# Nanobody variants against an Lrp family regulator

The target is an Lrp family DNA-binding transcriptional regulator from Actinomycetes.

Target sequence: MEALDAIDRLILTELQRNGRLTNQELADRVGLSPSPCLRRVRRLEDAGVISGYRAVVSPKAVDLEITAFVRLRLASHEGATVDAVEERLRAIPSIVEAHLLAGDWDYLVRIVTPTFEAYERLLREHLRAIPSLSSIDTTFAFGVTKPLSPLPVDGGGASHGR

Starting nanobody (numbered sequentially, not by an antibody scheme): EVQLVESGGGVVQPGGSLRLSCAASGSISSIDYGAWYRQAPGKQRELVALIDKNGRSNSADSVKGRFTISRVNAKDTVYLQMNSLRPEDTALYYCYMLSNEDDETDFYWGQGTLVTVSS

Co-folded model of the target and the binder:
């Protein structure tokens, strides 16, 4: 696998800003002809450097008014127990991301629901049903100060301009 | 078992004011969030205002500037000051509290207090 060069990093920057660029538009922005640009994009996709493309959806526009950041602690860290817990977390649609943590808590999950009542039901019916779950801490988000933003992949040139 | 008791509801004319209060009937050693919901007849319950343990609050757009949520930590009491009341504010107002005490999230709901704004 070749290391990322400056043109690869420009491609990643441009596609993170607008994933709907045509190959021609992308090639123009990064200073390539279409064929070498397409080959680079396909290589980045095949290597998993570009892991996917997604529409960004406003939670409020789809009536998901509540965002909770929930910390979870397990009573047991046995491998089979951890695997079962993670399978349960992946299966709950209202959990839109989950991270294994270092420290006193084991997981941080982001949960979106229409209402506080829906969150309470999810907690009672799904989270508390997870075996070996010993602790839950719920923090509601009041708002979004900065949305999920493009990764800073410009190794040298961006440091001058930000 | 802890129950929340709302009070302060009643009948008021448009433009008037009411102050709702909510207190726990038992002991809750720590309240992380207090909130007020309301439900008008035939409508879904909606969040009105939310306050955290540090006094930071947020209100629904429909009541922003008119309603103020507050709390008194020493008594685990949550208040809703309702000013410039309108007929569309007529609803049953429910108190809500969330506690993360002992690393366990618990929820508490009140029975509701009726607010009627009549012209």
């Amino acid at each position: 696998m070749e290391a990322l060069d400056a043109i690869d990093r420009l491609i990643l920057t441009e596609l993170q800003r607008n994933g709907r660029l045509t190959n021609q538009e992308l090639a123009d922005r990064v200073g390539l002809s279409p064929s070498p640009c397409l080959r680079r994009v396909r290589r980045l996709e095949d290597a998993g450097v570009i892991s996917g493309y997604r529409a960004v959806v406003s939670p409020k526009a789809v009536d998901l008014e509540i965002t909770a950041f929930v910390r979870l602690r397990l009573a047991s860290h046995e491998g089979a127990t951890v695997d079962a817990v993670e399978e349960r977390l992946r299966a709950i649609p209202s959990i839109v991301e989950a991270h294994l943590l270092a420290g006193d808590w084991d997981y941080l999950v982001r949960i979106v629901t229409p209402t506080f009542e829906a969150y309470e039901r999810l907690l009672r019916e799904h989270l508390r049903a997870i075996p070996s779950l010993s602790s839950i801490d719920t923090t509601f988000a009041f708002g979004v100060t900065k949305p999920l933003s493009p990764l800073p992949v410009d190794g040298g040139g961006a440091s001058h301009g930000r | 078992e802890v129950q929340l008791v709302e009070s302060g509801g009643g009948v008021v004319q448009p433009g008037g004011s009411l102050r709702l209060s909510c207190a726990a009937s038992g002991s809750i050693s720590s309240i992380d969030y207090g909130a007020w919901y309301r439900q008008a007849p035939g409508k879904q319950r909606e969040l009105v205002a939310l306050i955290d343990k540090n006094g930071r609050s947020n209100s629904a757009d429909s009541v922003k500037g008119r309603f103020t949520i507050s709390r008194v930590n020493a008594k685990d009491t949550v208040y809703l000051q309702m000013n410039s009341l309108r007929p569309e504010d007529t609803a049953l107002y429910y108190c809500y509290m969330l506690s993360n005490e002992d690393d366990e999230t618990d929820f508490y709901w009140g029975q509701g207090t009726l607010v009627t704004v009549s012209s």

All structures and outcomes here come from a structural model and are plausible but untested predictions.

## T105Y and F107Y

Both mutations put tyrosine into the binder's CDR3. Thr105 hydrogen-bonds to target Arg128, Ile136 and Thr138 and touches Leu123, while Phe107 rests against target Tyr119, Glu120 and Leu123.

Relative to the starting design, which is the first incumbent, the pair makes a far poorer predicted binder. The model finds no reliable placement for it. A ring may simply not fit the space that threonine fills.

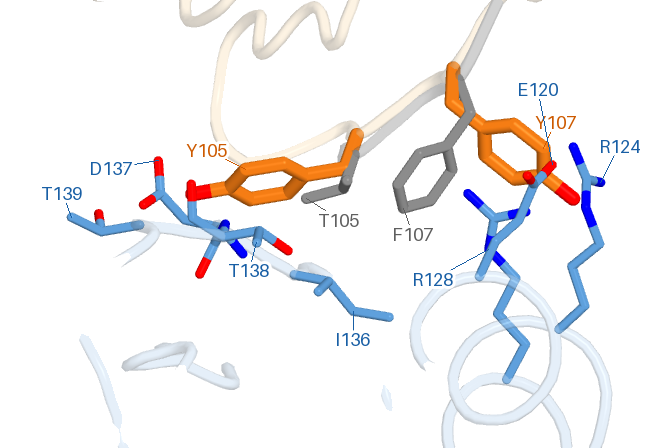
T105Y and F107Y laid onto the starting pose near target Glu120, Arg128 and Thr138, with old side chains gray, new ones orange and target residues blue. Only one of the repeated predictions is pictured each time, with dashes for its possible hydrogen bonds; only those that persist from model to model count as bonds in the text.

## Y33E, L98R, D103G and T105S

Binder Tyr33 in CDR1 and Leu98 in CDR3 both contact target Phe140. Binder Asp103 forms a salt bridge with target Arg73 and a backbone hydrogen bond with Ile136, whose strand Thr105 also holds.

The model reports greatly impaired binding and no dependable pose. Placing charges beside the target's Phe140 ring is probably costly, and glycine may loosen the loop.

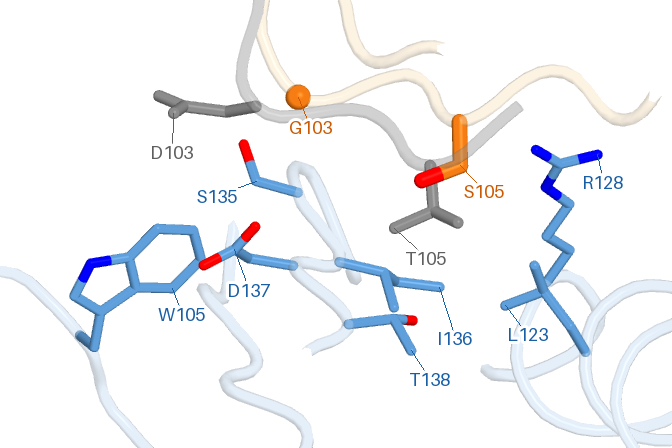
T105S and D103G near target Trp105, Arg128, Ile136 and Thr138.

## N100S and F107V

Two CDR3 side chains shrink. Asn100 touches target Asp137 and hydrogen-bonds to the Thr138 backbone, and Phe107 covers the target helix around Leu123.

The variant is predicted to bind far less tightly than the incumbent, and its position is unresolved. The shorter side chains may reach neither strand nor helix.

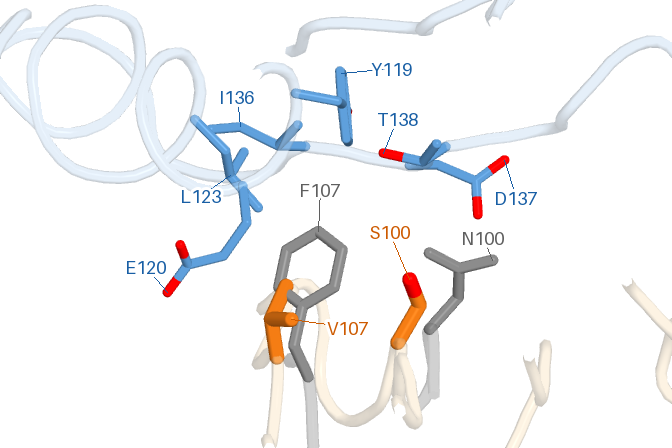
F107V and N100S near target Tyr119, Leu123, Asp137 and Thr138.

## Y33L, D52M, D103S and T105V

Binder Tyr33 hydrogen-bonds to the target Phe140 backbone, and Asp52 in CDR2 touches target Phe142. Binder Asp103 pairs with target Arg73, and Thr105 bonds to target Thr138.

The computed ranking places this variant far below the incumbent, without a trustworthy pose. Valine has threonine's shape but no hydroxyl, and Leu33 and Ser103 also give up a hydroxyl and a charge, so lost polar contacts are a likely cause.

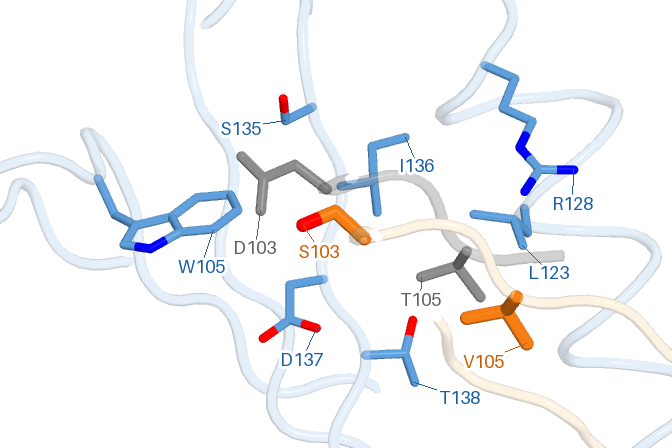
T105V and D103S near target Trp105, Ile136 and Thr138.

## Y33L and L50D

Binder Tyr33 lies against target Thr139 and Phe140, and Leu50 in CDR2 contacts target Phe116 and Phe142.

By the model's reckoning, this is a much weaker binder, with no settled orientation. A short, charged aspartate probably suits those aromatic rings poorly, although the loss of tyrosine may also contribute.

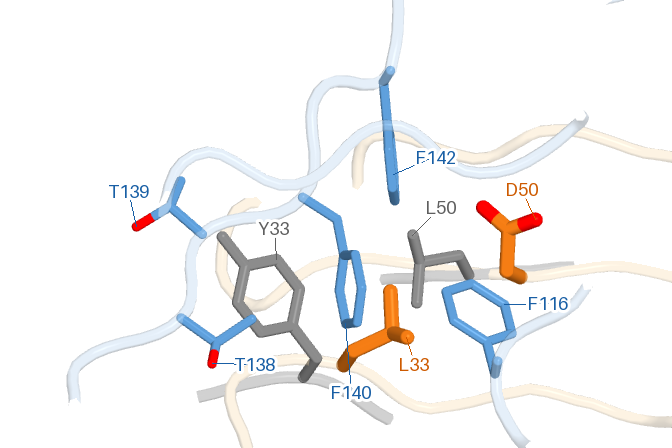
Y33L and L50D near target Phe116, Phe140 and Phe142.

## S57I, E104Y, T105Y and F107E

Binder Ser57 only grazes target Phe142, and Glu104 forms a salt bridge with target Arg128. Binder Thr105 and Phe107 both touch target Leu123.

Together the mutations make a far poorer predicted binder that the model cannot place with confidence. Tyr105 may again be too bulky, and Glu107 would bring a negative charge toward target Glu120.

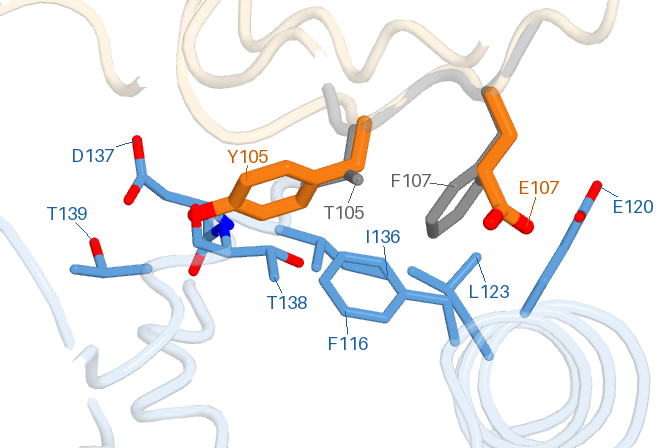
T105Y and F107E laid onto the starting pose near target Glu120, Leu123 and Thr138.

## E104F and T105S

Binder Glu104, the partner of target Arg128, becomes aromatic. Thr105, which touches target Leu123 and bonds to Ile136 and Thr138, loses its methyl group.

The model reports improved binding, and this variant becomes the incumbent. Phe104 lies against target Arg128, Ser134 and Ile136. Ser105 keeps hydrogen bonds to target Arg128 and Thr138 but not Ile136, and binder Asp103 loses its hold on target Arg73 and Trp105. The surface covered by the ring may outweigh the lost salt bridges, though neither mutation is tested alone.

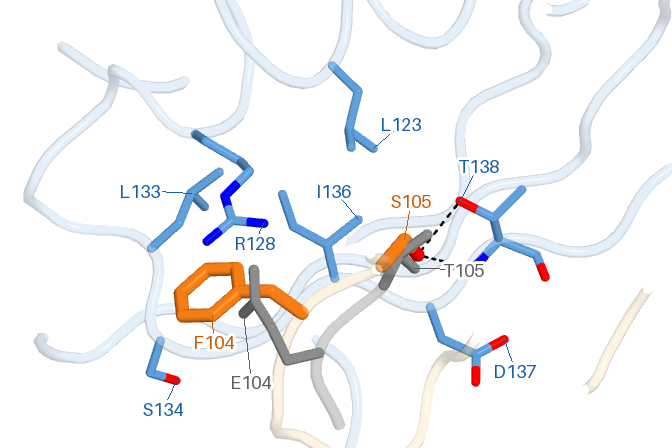
T105S and E104F near target Arg128, Ser134, Ile136 and Thr138.

## A35V and Y96L

Binder Ala35 in CDR1 and Tyr96 in CDR3 both touch target Phe116.

The variant is predicted to bind about as tightly as the incumbent and is not carried forward. Val35 and Leu96 still contact that ring, which suggests that it accepts more than one arrangement of nonpolar neighbours.

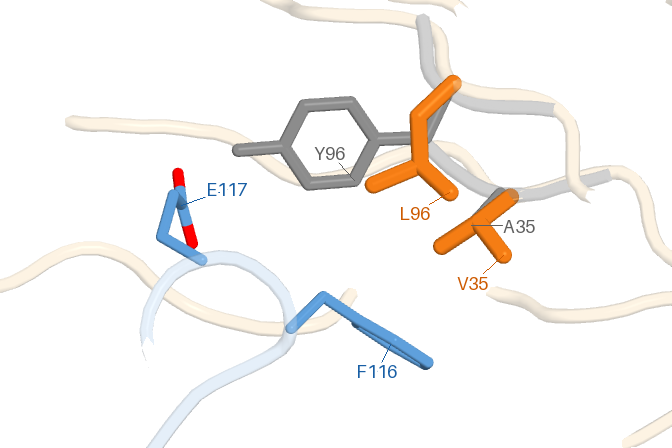
Y96L and A35V near target Phe116 and Glu117.

## N58D, L98M, F104L and D106P

Binder Asn58 hydrogen-bonds to the target Phe142 backbone, and Leu98 contacts target Thr138 and Phe140. Binder Phe104 leans on target Arg128, with which Asp106 forms a salt bridge.

The computed ranking places this variant below the incumbent. Asp58 loses the hydrogen bond, Met98 no longer reaches target Phe140, and Leu104 and Pro106 only brush Arg128. Binder residues 103 and 105 also lose bonds to the target backbone, so a loosened CDR3 is a plausible cause.

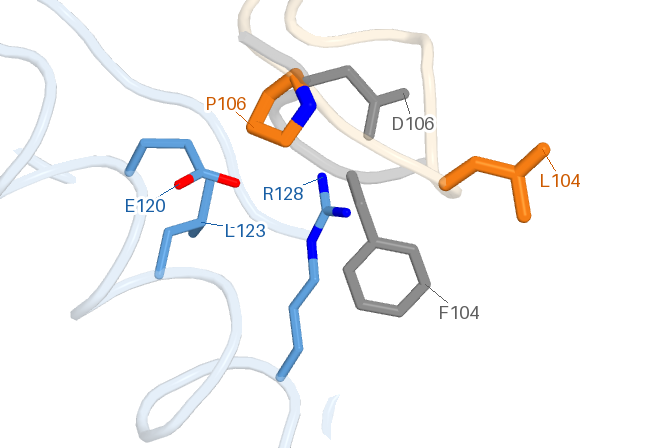
F104L and D106P near target Leu123 and Arg128, with the old binder laid onto the new pose.

## L50F and D103W

Binder Leu50 contacts target Phe116 and Phe142, and Asp103 pairs backbone to backbone with target Ile136.

By the model's reckoning, the variant is a weaker binder than the incumbent. Phe50 touches the same rings as leucine, while Trp103 loses the backbone bond and only skims target residues 134 to 136. Tryptophan may be pushing the loop off that strand.

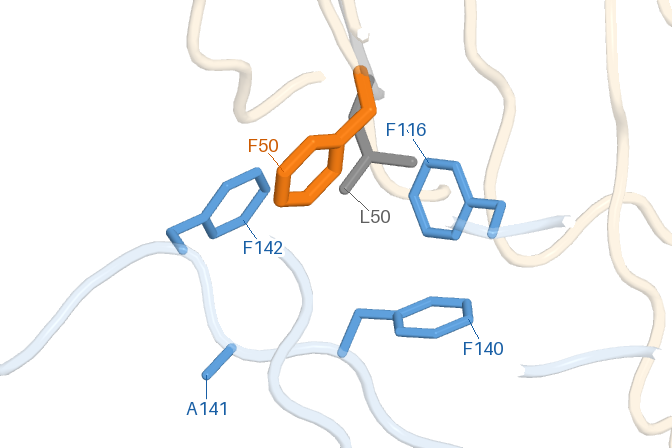
L50F near target Phe116, Phe140 and Phe142.

## Y33L, L50W, N58I and N100Q

Binder Tyr33 contacts target Thr139 and Phe140, and Leu50 touches target Phe116 and Phe142. Binder Asn58 and Asn100 hydrogen-bond to the target backbone at Phe142 and Thr138, respectively.

Relative to the incumbent, these mutations make a poorer predicted binder. Trp50 extends to target Phe140 and Ala141, Leu33 trades Thr139 for Phe116, and Gln100 keeps its bond. However, Ile58 loses its bond, and binder Leu98, Phe104 and Ser105 each give up a contact. Extra bulk here may disturb the fit along CDR3.

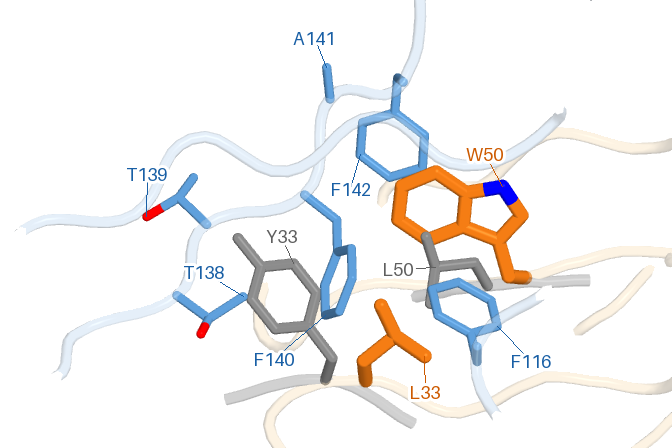
L50W and Y33L near target Phe116, Phe140, Ala141 and Phe142.

## R56Y and S105A

Binder Arg56 in CDR2 rests on target Phe142, and Ser105 hydrogen-bonds to both the side chain and backbone of target Thr138.

The model reports impaired binding. Tyr56 makes only glancing contact with target Phe142. Ala105 touches target Leu123 and keeps its backbone bond to Arg128, but loses the Thr138 bonds. The missing hydroxyl probably matters, though position 56 may share the blame.

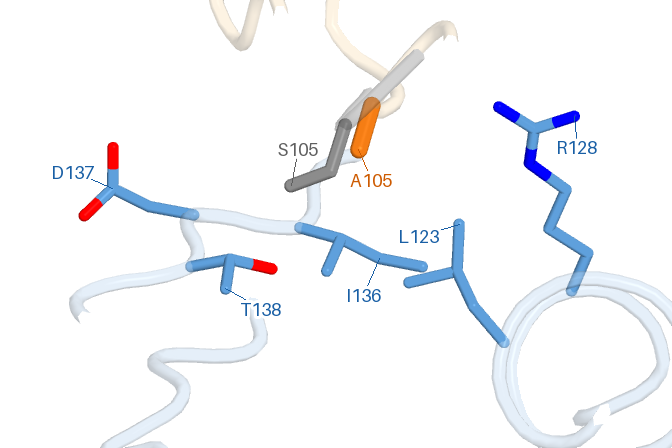
S105A near target Leu123, Arg128 and Thr138.

## N58I and N100H

These binder asparagines hydrogen-bond to the target backbone, Asn58 at Phe142 and Asn100 at Thr138.

The variant is predicted to bind less tightly than the incumbent. Both bonds disappear, although His100 forms a new one with target Asp137. Binder Asp32 comes close to that same negative charge, and Ala35 and Tyr96 leave target Phe116. The new bond apparently does not repay these changes.

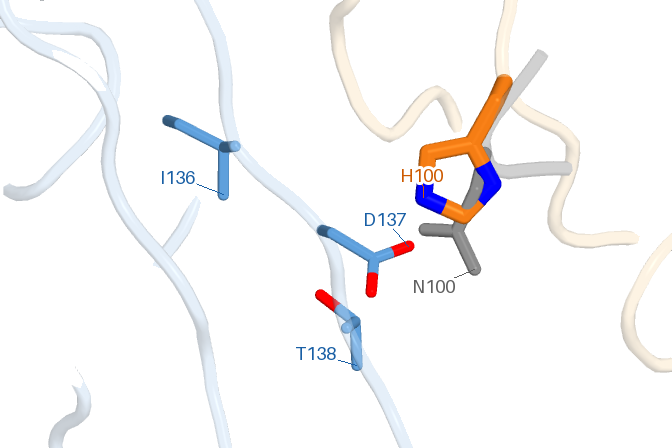
N100H near target Ile136, Asp137 and Thr138.

## Y96R and S105T

Binder Tyr96, which touches target Phe116, becomes positively charged. Ser105, bonded to target Arg128 and Thr138, reverts to threonine.

The computed ranking places the pair below the incumbent. Arg96 stays on target Phe116 and adds a salt bridge with Glu120, while Thr105 touches Leu123 but lacks the bond to the Thr138 backbone. Binder Ala35, Leu98 and Trp109 each lose a contact, so the salt bridge may come at the expense of nearby packing.

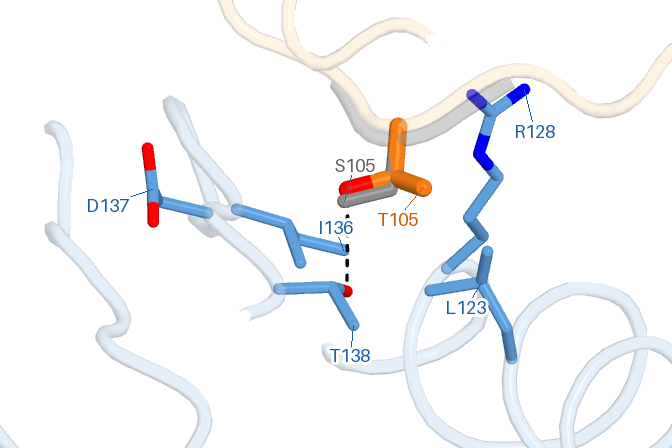
S105T near target Leu123, Arg128 and Thr138.

## A35G, L50R, Y96F and F104W

Binder Ala35, Leu50 and Tyr96 all touch target Phe116, and Leu50 also reaches Phe142. Binder Phe104 contacts target Arg128, Ser134 and Ile136.

By the model's reckoning, this variant is a stronger binder, and it becomes the incumbent. Trp104 spreads across target Arg128 and residues 133 to 136, bonding backbone to backbone with Ile136. Arg50 keeps both ring contacts and hydrogen-bonds to the target Phe142 backbone. Phe96 stays on target Phe116, while Gly35 makes no lasting contact. Binder Tyr33 shifts onto target Phe116 and Phe142, and Asp103 regains target Arg73.

The larger ring and arginine's long, polar-tipped chain are plausible contributors, but no mutation is isolated.

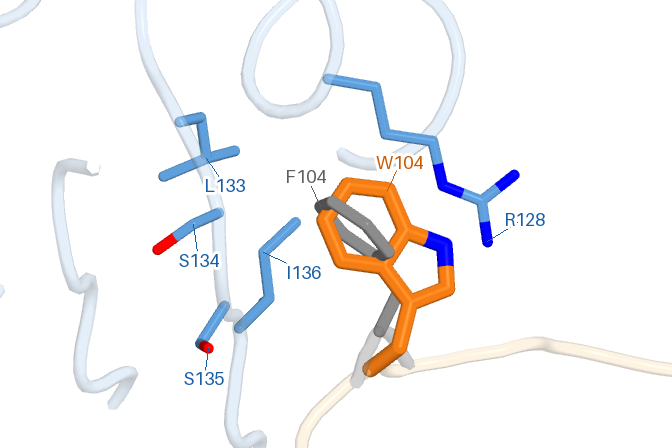
F104W near target Arg128, Leu133, Ser134, Ser135 and Ile136.

## F96Y and L98M

Binder Phe96 touches target Phe116, and Leu98 contacts target Thr138 and Phe140.

Relative to the incumbent, the pair makes a poorer predicted binder. Both new side chains keep the same partners, so their own contacts do not explain the drop. Elsewhere, binder Asp103 loses target Arg73 and Trp105, and Asn58 leaves target Phe142, hinting at a shift in fit.

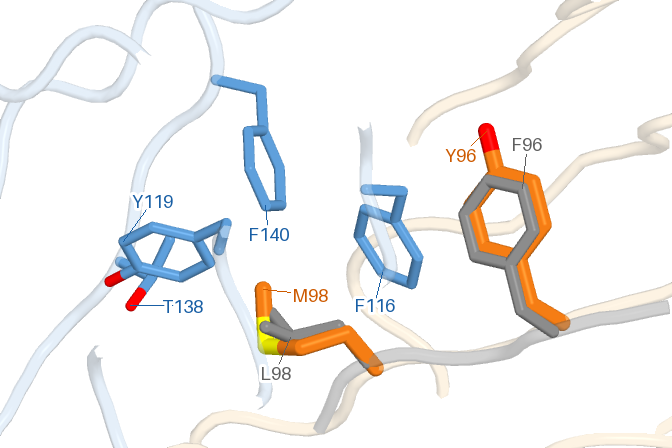
L98M and F96Y near target Phe116, Thr138 and Phe140.

## R50Y and F96Y

Binder Arg50 and Phe96 both touch target Phe116, and Arg50 also bonds to the target Phe142 backbone.

The model reports impaired binding. Both tyrosines keep their ring contacts, but Tyr50 bonds to the target Ala141 backbone instead. Binder Tyr33 moves off target Phe116 and Phe142 toward Thr139. Packing around these rings may be less snug, and F96Y, shared with the previous variant, could contribute.

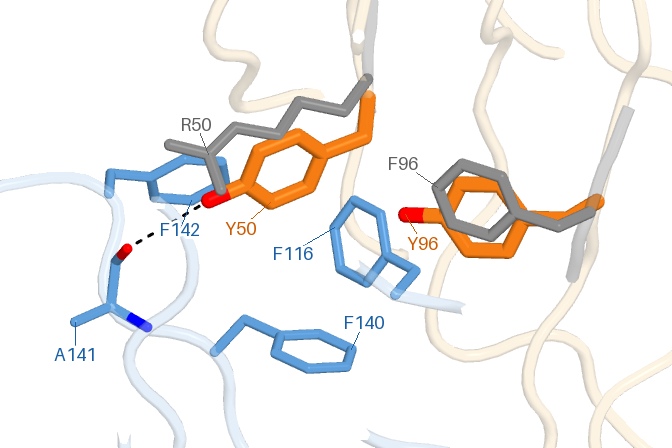
R50Y and F96Y near target Phe116, Ala141 and Phe142.

## N58H and W104F

Binder Asn58 touches target Phe142, and Trp104 covers target Arg128 and residues 133 to 136.

The variant is predicted to bind less tightly than the incumbent. His58 has no persistent contact. Phe104 loses target Leu133, Ser135 and the backbone bond to Ile136, and binder Asp103 again loses target Arg73. This fits a preference for the larger ring, though N58H clouds the comparison.

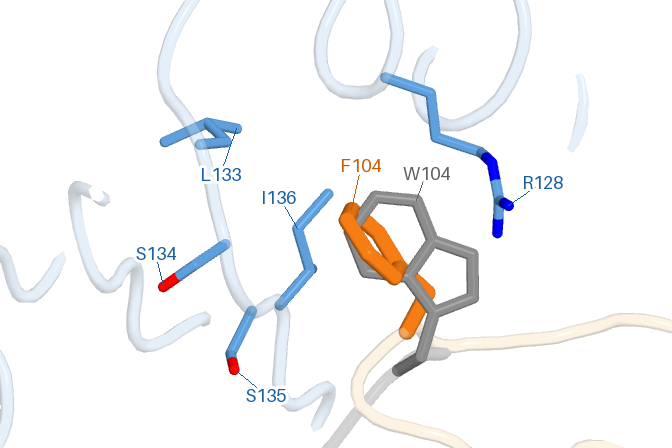
W104F near target Arg128, Leu133, Ser135 and Ile136.

## The resulting design

The best design overall carries A35G, L50R, Y96F, E104W and T105S. Its predicted binding is far better than that of the start, and confidence in the modelled interface is moderate.

Final sequence: EVQLVESGGGVVQPGGSLRLSCAASGSISSIDYGGWYRQAPGKQRELVARIDKNGRSNSADSVKGRFTISRVNAKDTVYLQMNSLRPEDTALYYCFMLSNEDDWSDFYWGQGTLVTVSS

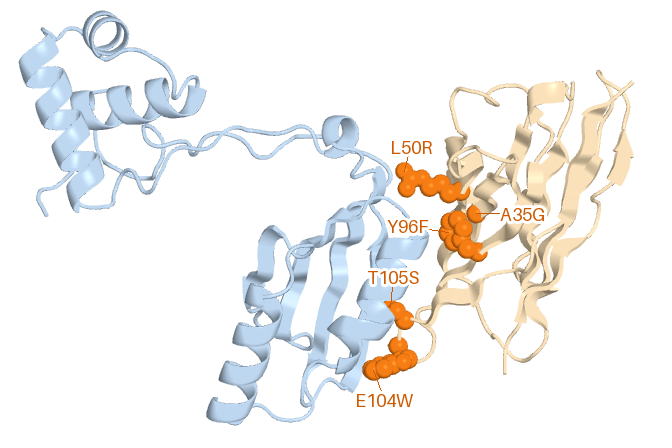
The whole final complex, with the target pale blue, the binder pale orange and side chains that differ from the start as orange spheres.

## What the target wants from a binder

Every variant combines mutations, so single-position preferences are inferences.

Along target residues 133 to 138 and Arg128, the predictions favor a CDR3 that hydrogen-bonds to the backbone. They favor a large aromatic at binder position 104, preferably tryptophan, and a small hydroxyl side chain at 105, preferably serine. Binder Asn100 bonds to target Thr138, while Asp103 and Asp106 supply negative charges for target Arg73 and Arg128.

Around target Phe116, Phe140 and Phe142, the predictions favor largely nonpolar packing from binder Tyr33, Phe96, Leu98 and Phe107, supported by framework Tyr37, Leu47 and Trp109. Binder Arg50 offers both packing and a hydrogen bond, and Arg56 and Asn58 help cover target Phe142.

The predictions disfavor variants with acidic side chains at binder positions 33, 50 or 107, tyrosine or a hydroxyl-free residue at 105, or a replacement for Asn100, Asp103 or Phe107. A new salt bridge or larger ring does not appear to help when existing packing and backbone bonds are lost without enough in return.